# Mutating a minibinder against a DUF6950 family protein

The target is a DUF6950 family protein from Proteus.

Target sequence: MSRPFSWGEFDCCIFASECIYAQCGFSPIKLYLNHYKTKAEAFNLIKSKFGSLEKAVSHYFKSIEIERVQRGDLVLFKGEDGDSLAVVWAGHYWGVTLQGVKPVQINPIKAWRVE

Starting binder: MNKKLDKIFFKLILEIFAEEGVSEEDAREFYKRLVEKKEEYYKRNGYVKKSDYGDLLAELKDFLEEKKAA

In silico complex, binder last:
Amino acid sequence: MSRPFSWGEFDCCIFASECIYAQCGFSPIKLYLNHYKTKAEAFNLIKSKFGSLEKAVSHYFKSIEIERVQRGDLVLFKGEDGDSLAVVWAGHYWGVTLQGVKPVQINPIKAWRVE
Amino acid sequence: MNKKLDKIFFKLILEIFAEEGVSEEDAREFYKRLVEKKEEYYKRNGYVKKSDYGDLLAELKDFLEEKKAA
């Protein structure tokens, strides 16, 4: 059974964190996972700690050209609720939707190498 | 190849296809084709094309029709 979207329980940052952990053996996002339960809290936490989601990810990972993404890399895009993350795998961008993690059609704004 | 990351997506593929009524056996076979096909494409082209859930489902549909014809 897929995990449906729920802020603080399963969201784009939590999914990204799982994929980062699988690749790196740690995840900087994990430090914040129990500190929010709503959309507003999540965005406020990101704003207070880093200023933006883009800056938060750039703090830990090296930016790369979008066309140079590889399996496991992160991309940023504008979702309906604001900035969001997706993970690159098997020719798709994978994002968290209301129906769980799915390949999504998005326009990436920025990308990072995860290694 | 990062096996831990691939395990996450393997489980994800199985869950997605179970929701679509696809057997675990067919989902496993499709996963293998998806990984092999995309890795070969990646080697030749070096980047990810834009695609979405509809494109993934179309690939699944084609795969299932191929199995029925065999």
């Amino acid at each position: 059974m897929s995990r449906p979207f729920s802020w603080g329980e399963f969201d784009c940052c939590i999914f990204a964190s799982e994929c980062i952990y699988a690749q790196c053996g740690f995840s900087p996002i994990k430090l914040y996972l129990n500190h929010y339960k709503t959309k507003a809290e999540a965005f406020n936490l990101i704003k207070s700690k880093f200023g933006s989601l883009e800056k938060a990810v750039s703090h830990y990972f090296k930016s790369i050209e979008i066309e140079r993404v590889q399996r496991g890399d992160l991309v940023l895009f504008k979702g309906e609720d604001g900035d969001s993350l997706a993970v690159v795998w098997a020719g798709h961008y994978w994002g968290v939707t209301l129906q769980g993690v799915k390949p999504v059609q998005i326009n990436p704004i920025k990308a990072w190498r995860v290694e | 190849m990062n096996k831990k990351l691939d395990k996450i997506f393997f489980k994800l593929i199985l869950e997605i296809f179970a929701e679509e009524g696809v057997s675990e056996e067919d989902a496993r076979e499709f996963y293998k084709r998806l990984v092999e096909k995309k890795e070969e494409y990646y080697k030749r082209n070096g980047y990810v094309k834009k695609s979405d859930y509809g494109d993934l489902l179309a690939e699944l549909k084609d795969f299932l029709e191929e199995k029925k014809a065999a």

All structures and binding outcomes here are predictions from modeled complexes, not measurements.

1. Is binding impaired by K4Q, L12F, I16F and D55Y together? Yes, it is predicted to weaken. In the starting binder, K4 rests on target A22, L12 lies against target W94 and V101, I16 grazes the same patch, and D55 has no steady partner. The mutant cannot be placed with confidence, so crowding by the new phenylalanines is only a guess.

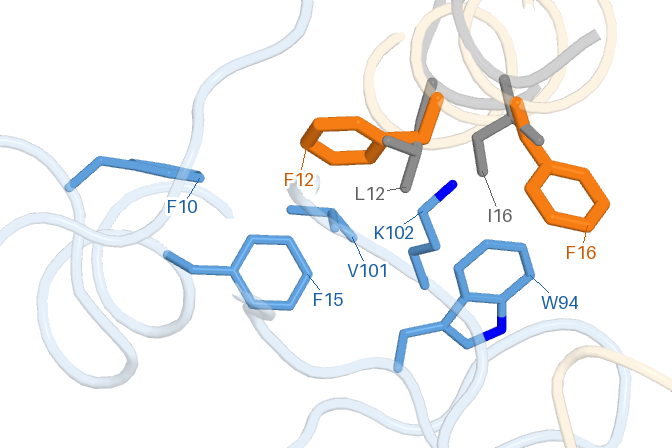
L12F and I16F near target F15, W94 and V101, with old side chains gray, new ones orange and target residues blue. These views use one predicted model apiece and draw its polar contacts as dashes; a bond that most other predictions lack is treated as absent in the text.

2. Should N2K and L56F go into affinity maturation? Yes, they are predicted to boost binding. N2 only leaned on target Q23, whereas the longer lysine hydrogen-bonds to it and to the backbone of target R71 and V114. In helix 3, F56 keeps leucine's contact with target P103 and adds H92 and W94, plausible partners for an aromatic ring. Either mutation could be responsible, and both enter the parent sequence, the best design so far.

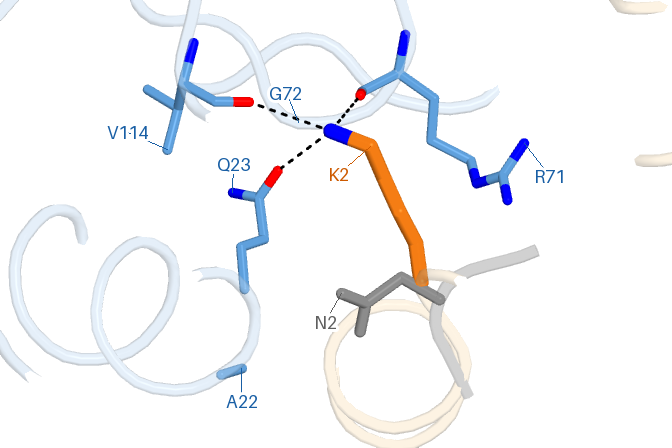
N2K beside target Q23, R71 and V114.

3. Do F9L, E15R, Y47D and D52N increase binding, decrease it or leave it unchanged? They decrease predicted binding. In helix 1, L9 still touches target W89 and W94 but loses F15 and V87, which phenylalanine reached. Binder positions 15 and 47 make little contact either way, and N52 meets target Q105 as D52 did. That makes F9L the likeliest cause, though it is not isolated here.

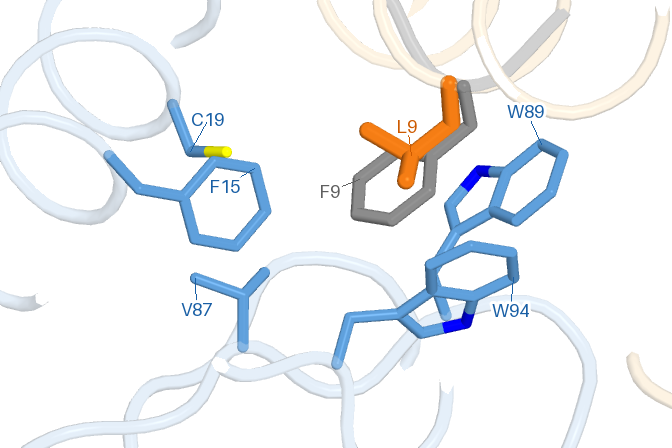
F9L among target F15, V87, W89 and W94.

4. Imagine the parent sequence with M1S, L12I, K38V and Y53P: how would its affinity compare? It is predicted to be higher. S1 makes backbone hydrogen bonds to target A22 and Q23, where methionine had no steady contact. I12 adds target W94 to leucine's F15 and V101, and V38 settles on target A90. At the start of helix 3, where proline is generally comfortable, P53 gives up tyrosine's K102 contact and backbone bond to P103 but lies along target P103, V104 and Q105. The group joins the parent sequence, with no single mutation to credit.

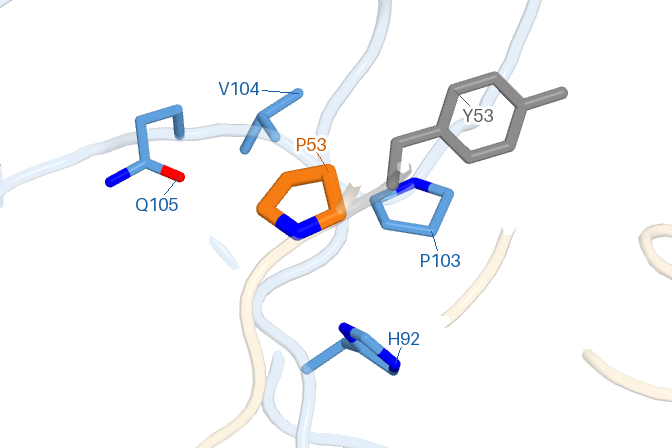
Y53P beside target P103, V104 and Q105, with the old binder laid onto the new pose.

5. Do F9V and G46Y impair binding? Yes, the model predicts weaker binding. Like leucine, valine at position 9 keeps target W89 and W94 but falls short of F15 and V87. In the binder's loop, G46 only brushed target R68, and tyrosine finds no lasting partner. An underfilled hydrophobic site is a plausible explanation.

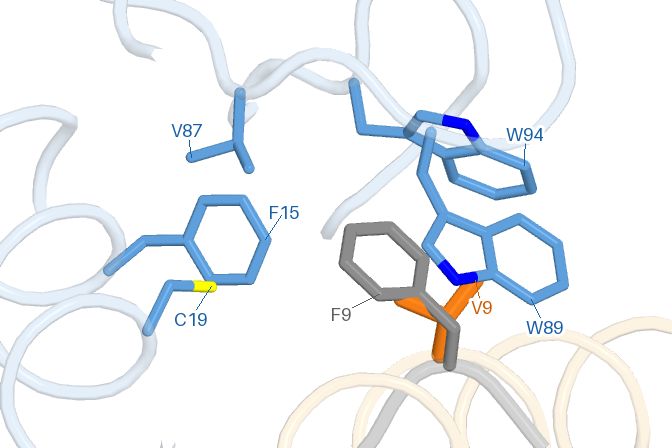
F9V among target F15, V87, W89 and W94.

6. Are D6P and I16V worth taking into affinity maturation? They are optional: predicted binding is about the same, and the parent sequence stays. D6 forms a salt bridge with target R71 and a hydrogen bond to W89, while proline merely rests on W89. The shorter V16 loses target W94 and K102. The pose shifts, and new contacts, such as binder I8 on target A22, may offset the losses.

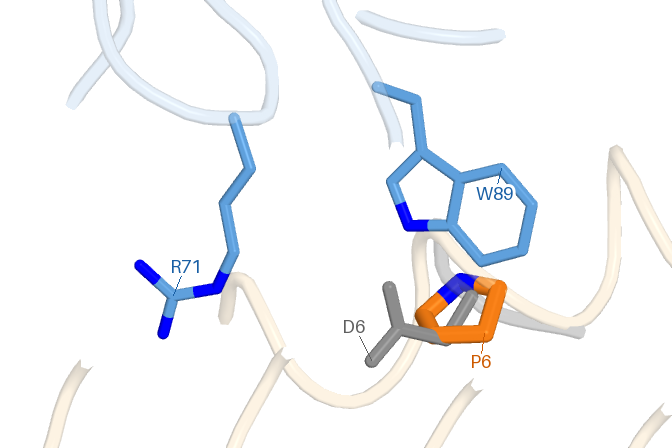
D6P beside target R71 and W89.

7. How would you classify the effect of I8G and F56H on binding? It is a large predicted decrease. Binder I8 only skims target F15, E18, C19 and A22, while F56 sits against target H92, W94 and P103. The mutant has no reliable pose. Glycine may destabilize helix 1, and histidine may be too polar for the F56 site, but the two effects cannot be separated.

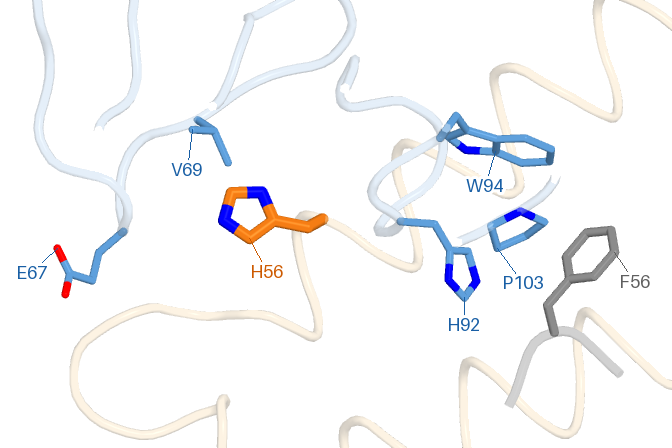
F56H near target H92, W94 and P103, with the mutant laid onto the parent's pose.

8. How would a version carrying K2L, Y31F, Y42F and D52A compare with the parent sequence? Its predicted affinity is comparable, and it is not kept. L2 loses lysine's hydrogen bonds but still touches target R71. F31 rests on target W89 as tyrosine did, F42 loses the hydrogen bond to target Q70, and position 52 stays peripheral. The lost bonds may be dispensable, or offset by gains such as a salt bridge from binder E39 to target R71.

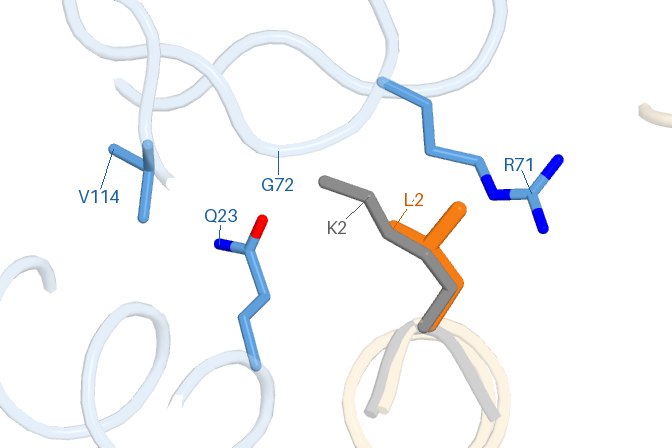
K2L beside target Q23, R71 and V114.

9. Is binding impaired by V48I, K49L, K50T and F56W? Yes, according to the prediction. In the binder's loop, position 48 stays marginal, L49 gains target V69, V88, G91 and Y93, and T50 loses lysine's faint contacts. W56 meets target H92, W94 and P103, just as phenylalanine did. Binder S51 loses its backbone bond to target G91, so the loop may sit less well, but no one mutation can be blamed.

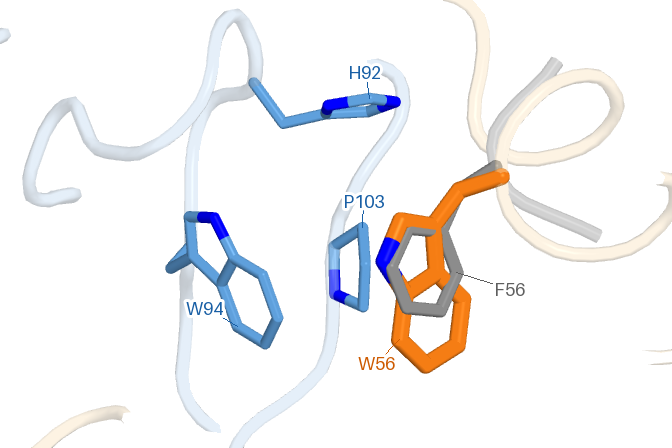
F56W against target H92, W94 and P103.

10. Does S51E belong in affinity maturation? No, it is predicted to undermine binding. Serine and glutamate make the same backbone hydrogen bonds at target G91 and H92, so the contacts do not explain the result. A larger, charged side chain may be costly so close to the target.

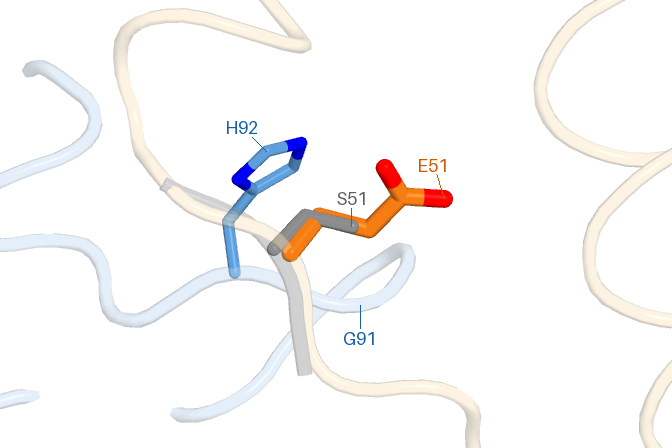
S51E beside target G91 and H92.

11. Does K50Y raise, lower or preserve affinity? Predicted affinity is roughly preserved, so the parent sequence stands. Lysine only grazes target I66, E67, V69, G91 and Y93. Tyrosine makes firmer contact with Y93 alone, which apparently is not enough to matter.

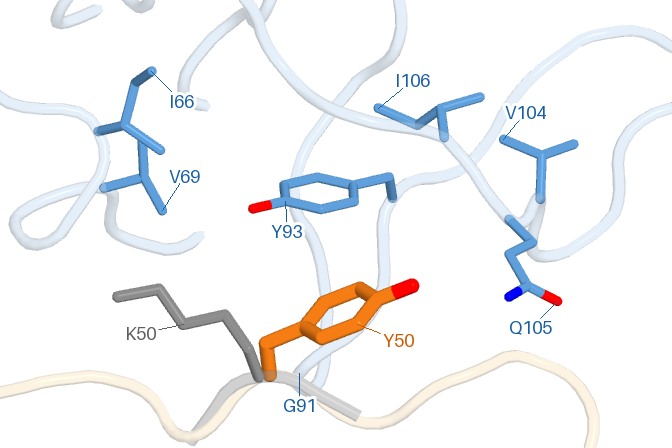
K50Y near target V69, G91 and Y93.

12. Suppose the only differences from the parent sequence are L5H and F9H: what happens to affinity? It is predicted to be much lower. Binder L5 nestles among target C19, Q23, R71 and W89, and F9, one helical turn along, meets target F15, V87, W89 and W94. The mutant yields no trustworthy pose. Burying polar rings against this largely hydrophobic surface is probably expensive, though the share of each is unknown.

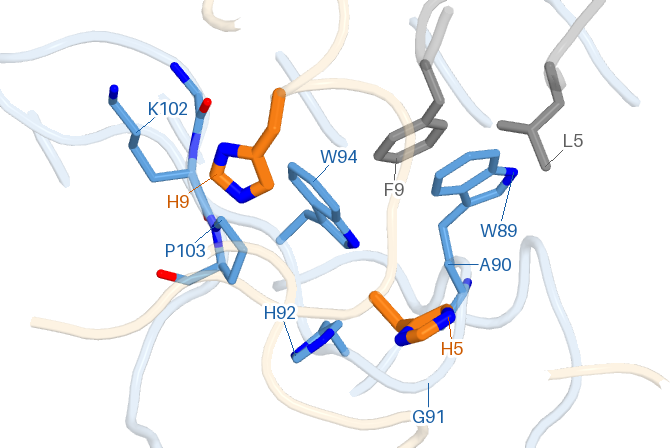
L5H and F9H near target W89 and W94, with the mutant laid onto the parent's pose.

13. Does F9L on its own impair binding? Yes, predicted binding falls. Leucine again holds target W89 and W94 while losing F15 and V87, and binder I16 and V35 also slip off those tryptophans. With the mutation isolated, the inference is firmer: this site seems to need phenylalanine's size as well as its hydrophobicity.

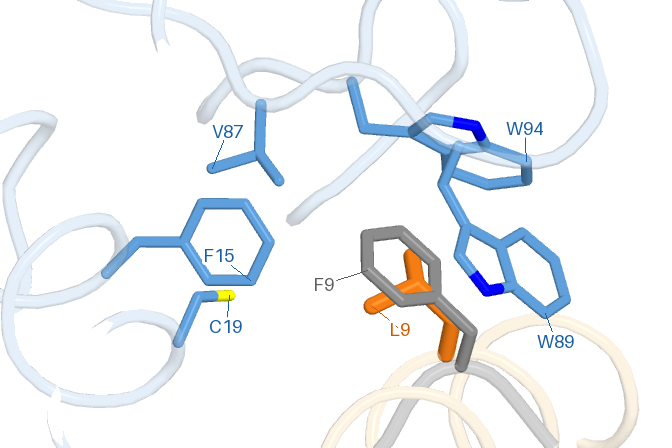
F9L alone, among target F15, V87, W89 and W94.

14. Should L34V, V48A, K50Y and P53R advance to affinity maturation? No, they are expected to weaken binding. V34 hardly reaches target A90, which leucine covered, and position 48 remains marginal. Y50 gains target G91, H92 and Y93, but R53 gives up proline's hold on target P103, V104 and Q105. Since K50Y alone was neutral, the losses at positions 34 and 53 are the likelier causes.

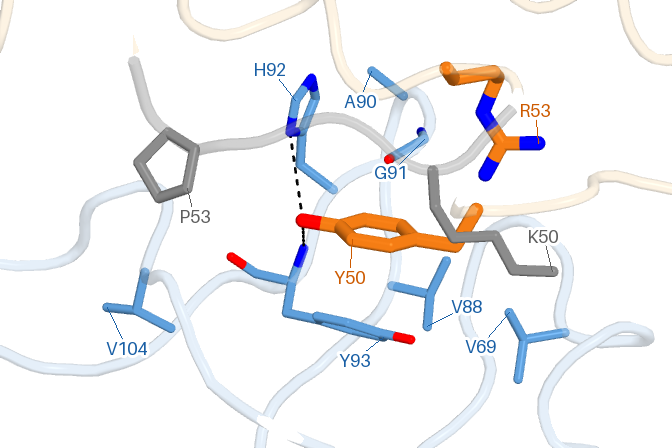
K50Y and P53R near target G91, H92, Y93 and V104.

15. Is binding increased, decreased or unchanged by K50M? Predicted binding is greatly increased. Where lysine only skimmed the surface, methionine fits against target V69, V88, G91, H92 and Y93. It is flexible like lysine but uncharged, and it probably follows this partly hydrophobic patch better than a rigid tyrosine or a short threonine can. K50M joins the parent sequence.

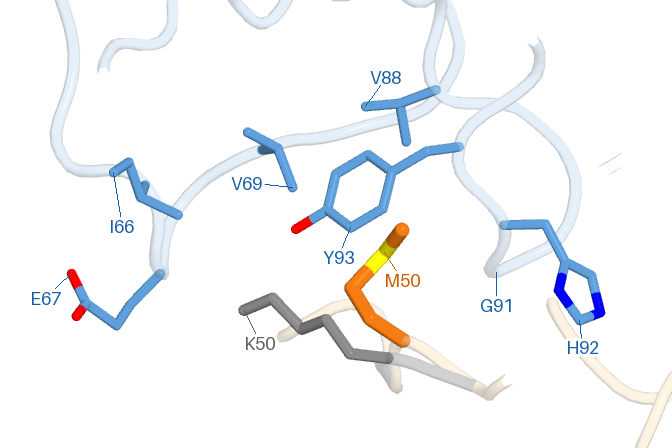
K50M against target V69, V88, G91, H92 and Y93.

16. Picture the parent sequence with just I12F: how does its affinity compare? It is lower in the model. Binder I12 touches target F15, W94 and V101, while phenylalanine keeps F15 and V101 but loses W94. The compact, branched side chain seems to fit here better than a broad ring.

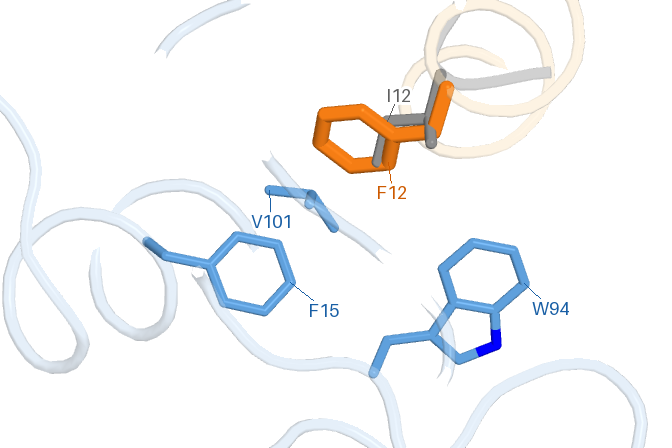
I12F among target F15, W94 and V101.

17. Is binding impaired by Y42F? No, it is predicted to be preserved, and the parent sequence is unchanged. In helix 2, Y42 hydrogen-bonds to target Q70. Phenylalanine lacks the hydroxyl and leans against Q70 instead, which suggests that the bond itself contributes little.

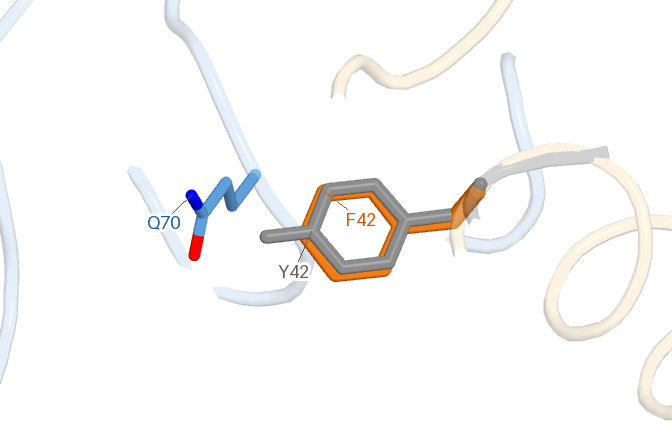
Y42F beside target Q70.

The best design overall is mutant 15, which differs from the start by M1S, N2K, L12I, K38V, K50M, Y53P and L56F. Its interface is modeled with confidence, and it is predicted to bind far better than the starting binder.

Final binder: SKKKLDKIFFKIILEIFAEEGVSEEDAREFYKRLVEKVEEYYKRNGYVKMSDPGDFLAELKDFLEEKKAA

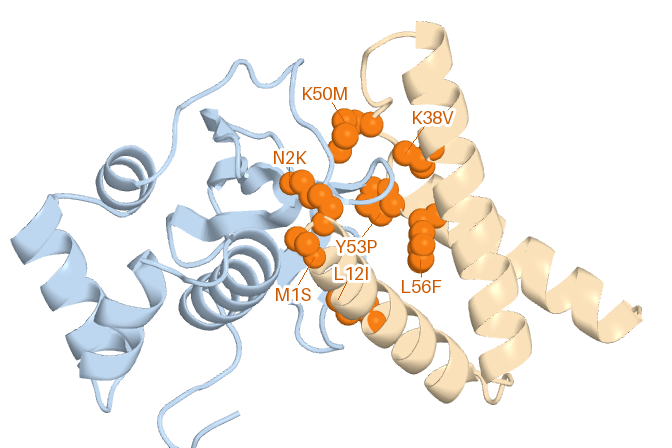
The final complex, with the target pale blue, the binder pale orange and side chains that differ from the start as orange spheres.

What does this target want from a binder? The predictions favor well-fitted hydrophobic side chains around target F15, W89 and W94: leucine at binder position 5, phenylalanine at 9 and isoleucine at 12. In the loop, they favor methionine at 50, against target V69, V88 and Y93, and serine over glutamate at 51. With evidence only from combined mutations, they also favor P53 and F56 around target P103, and L34 and V38 on target A90.

The polar contacts of binder K2, D6 and Y42 look more negotiable. The predictions argue against shrinking F9, putting phenylalanine at 12 or glutamate at 51 and, less certainly, placing histidine at 5, 9 or 56 or glycine within helix 1.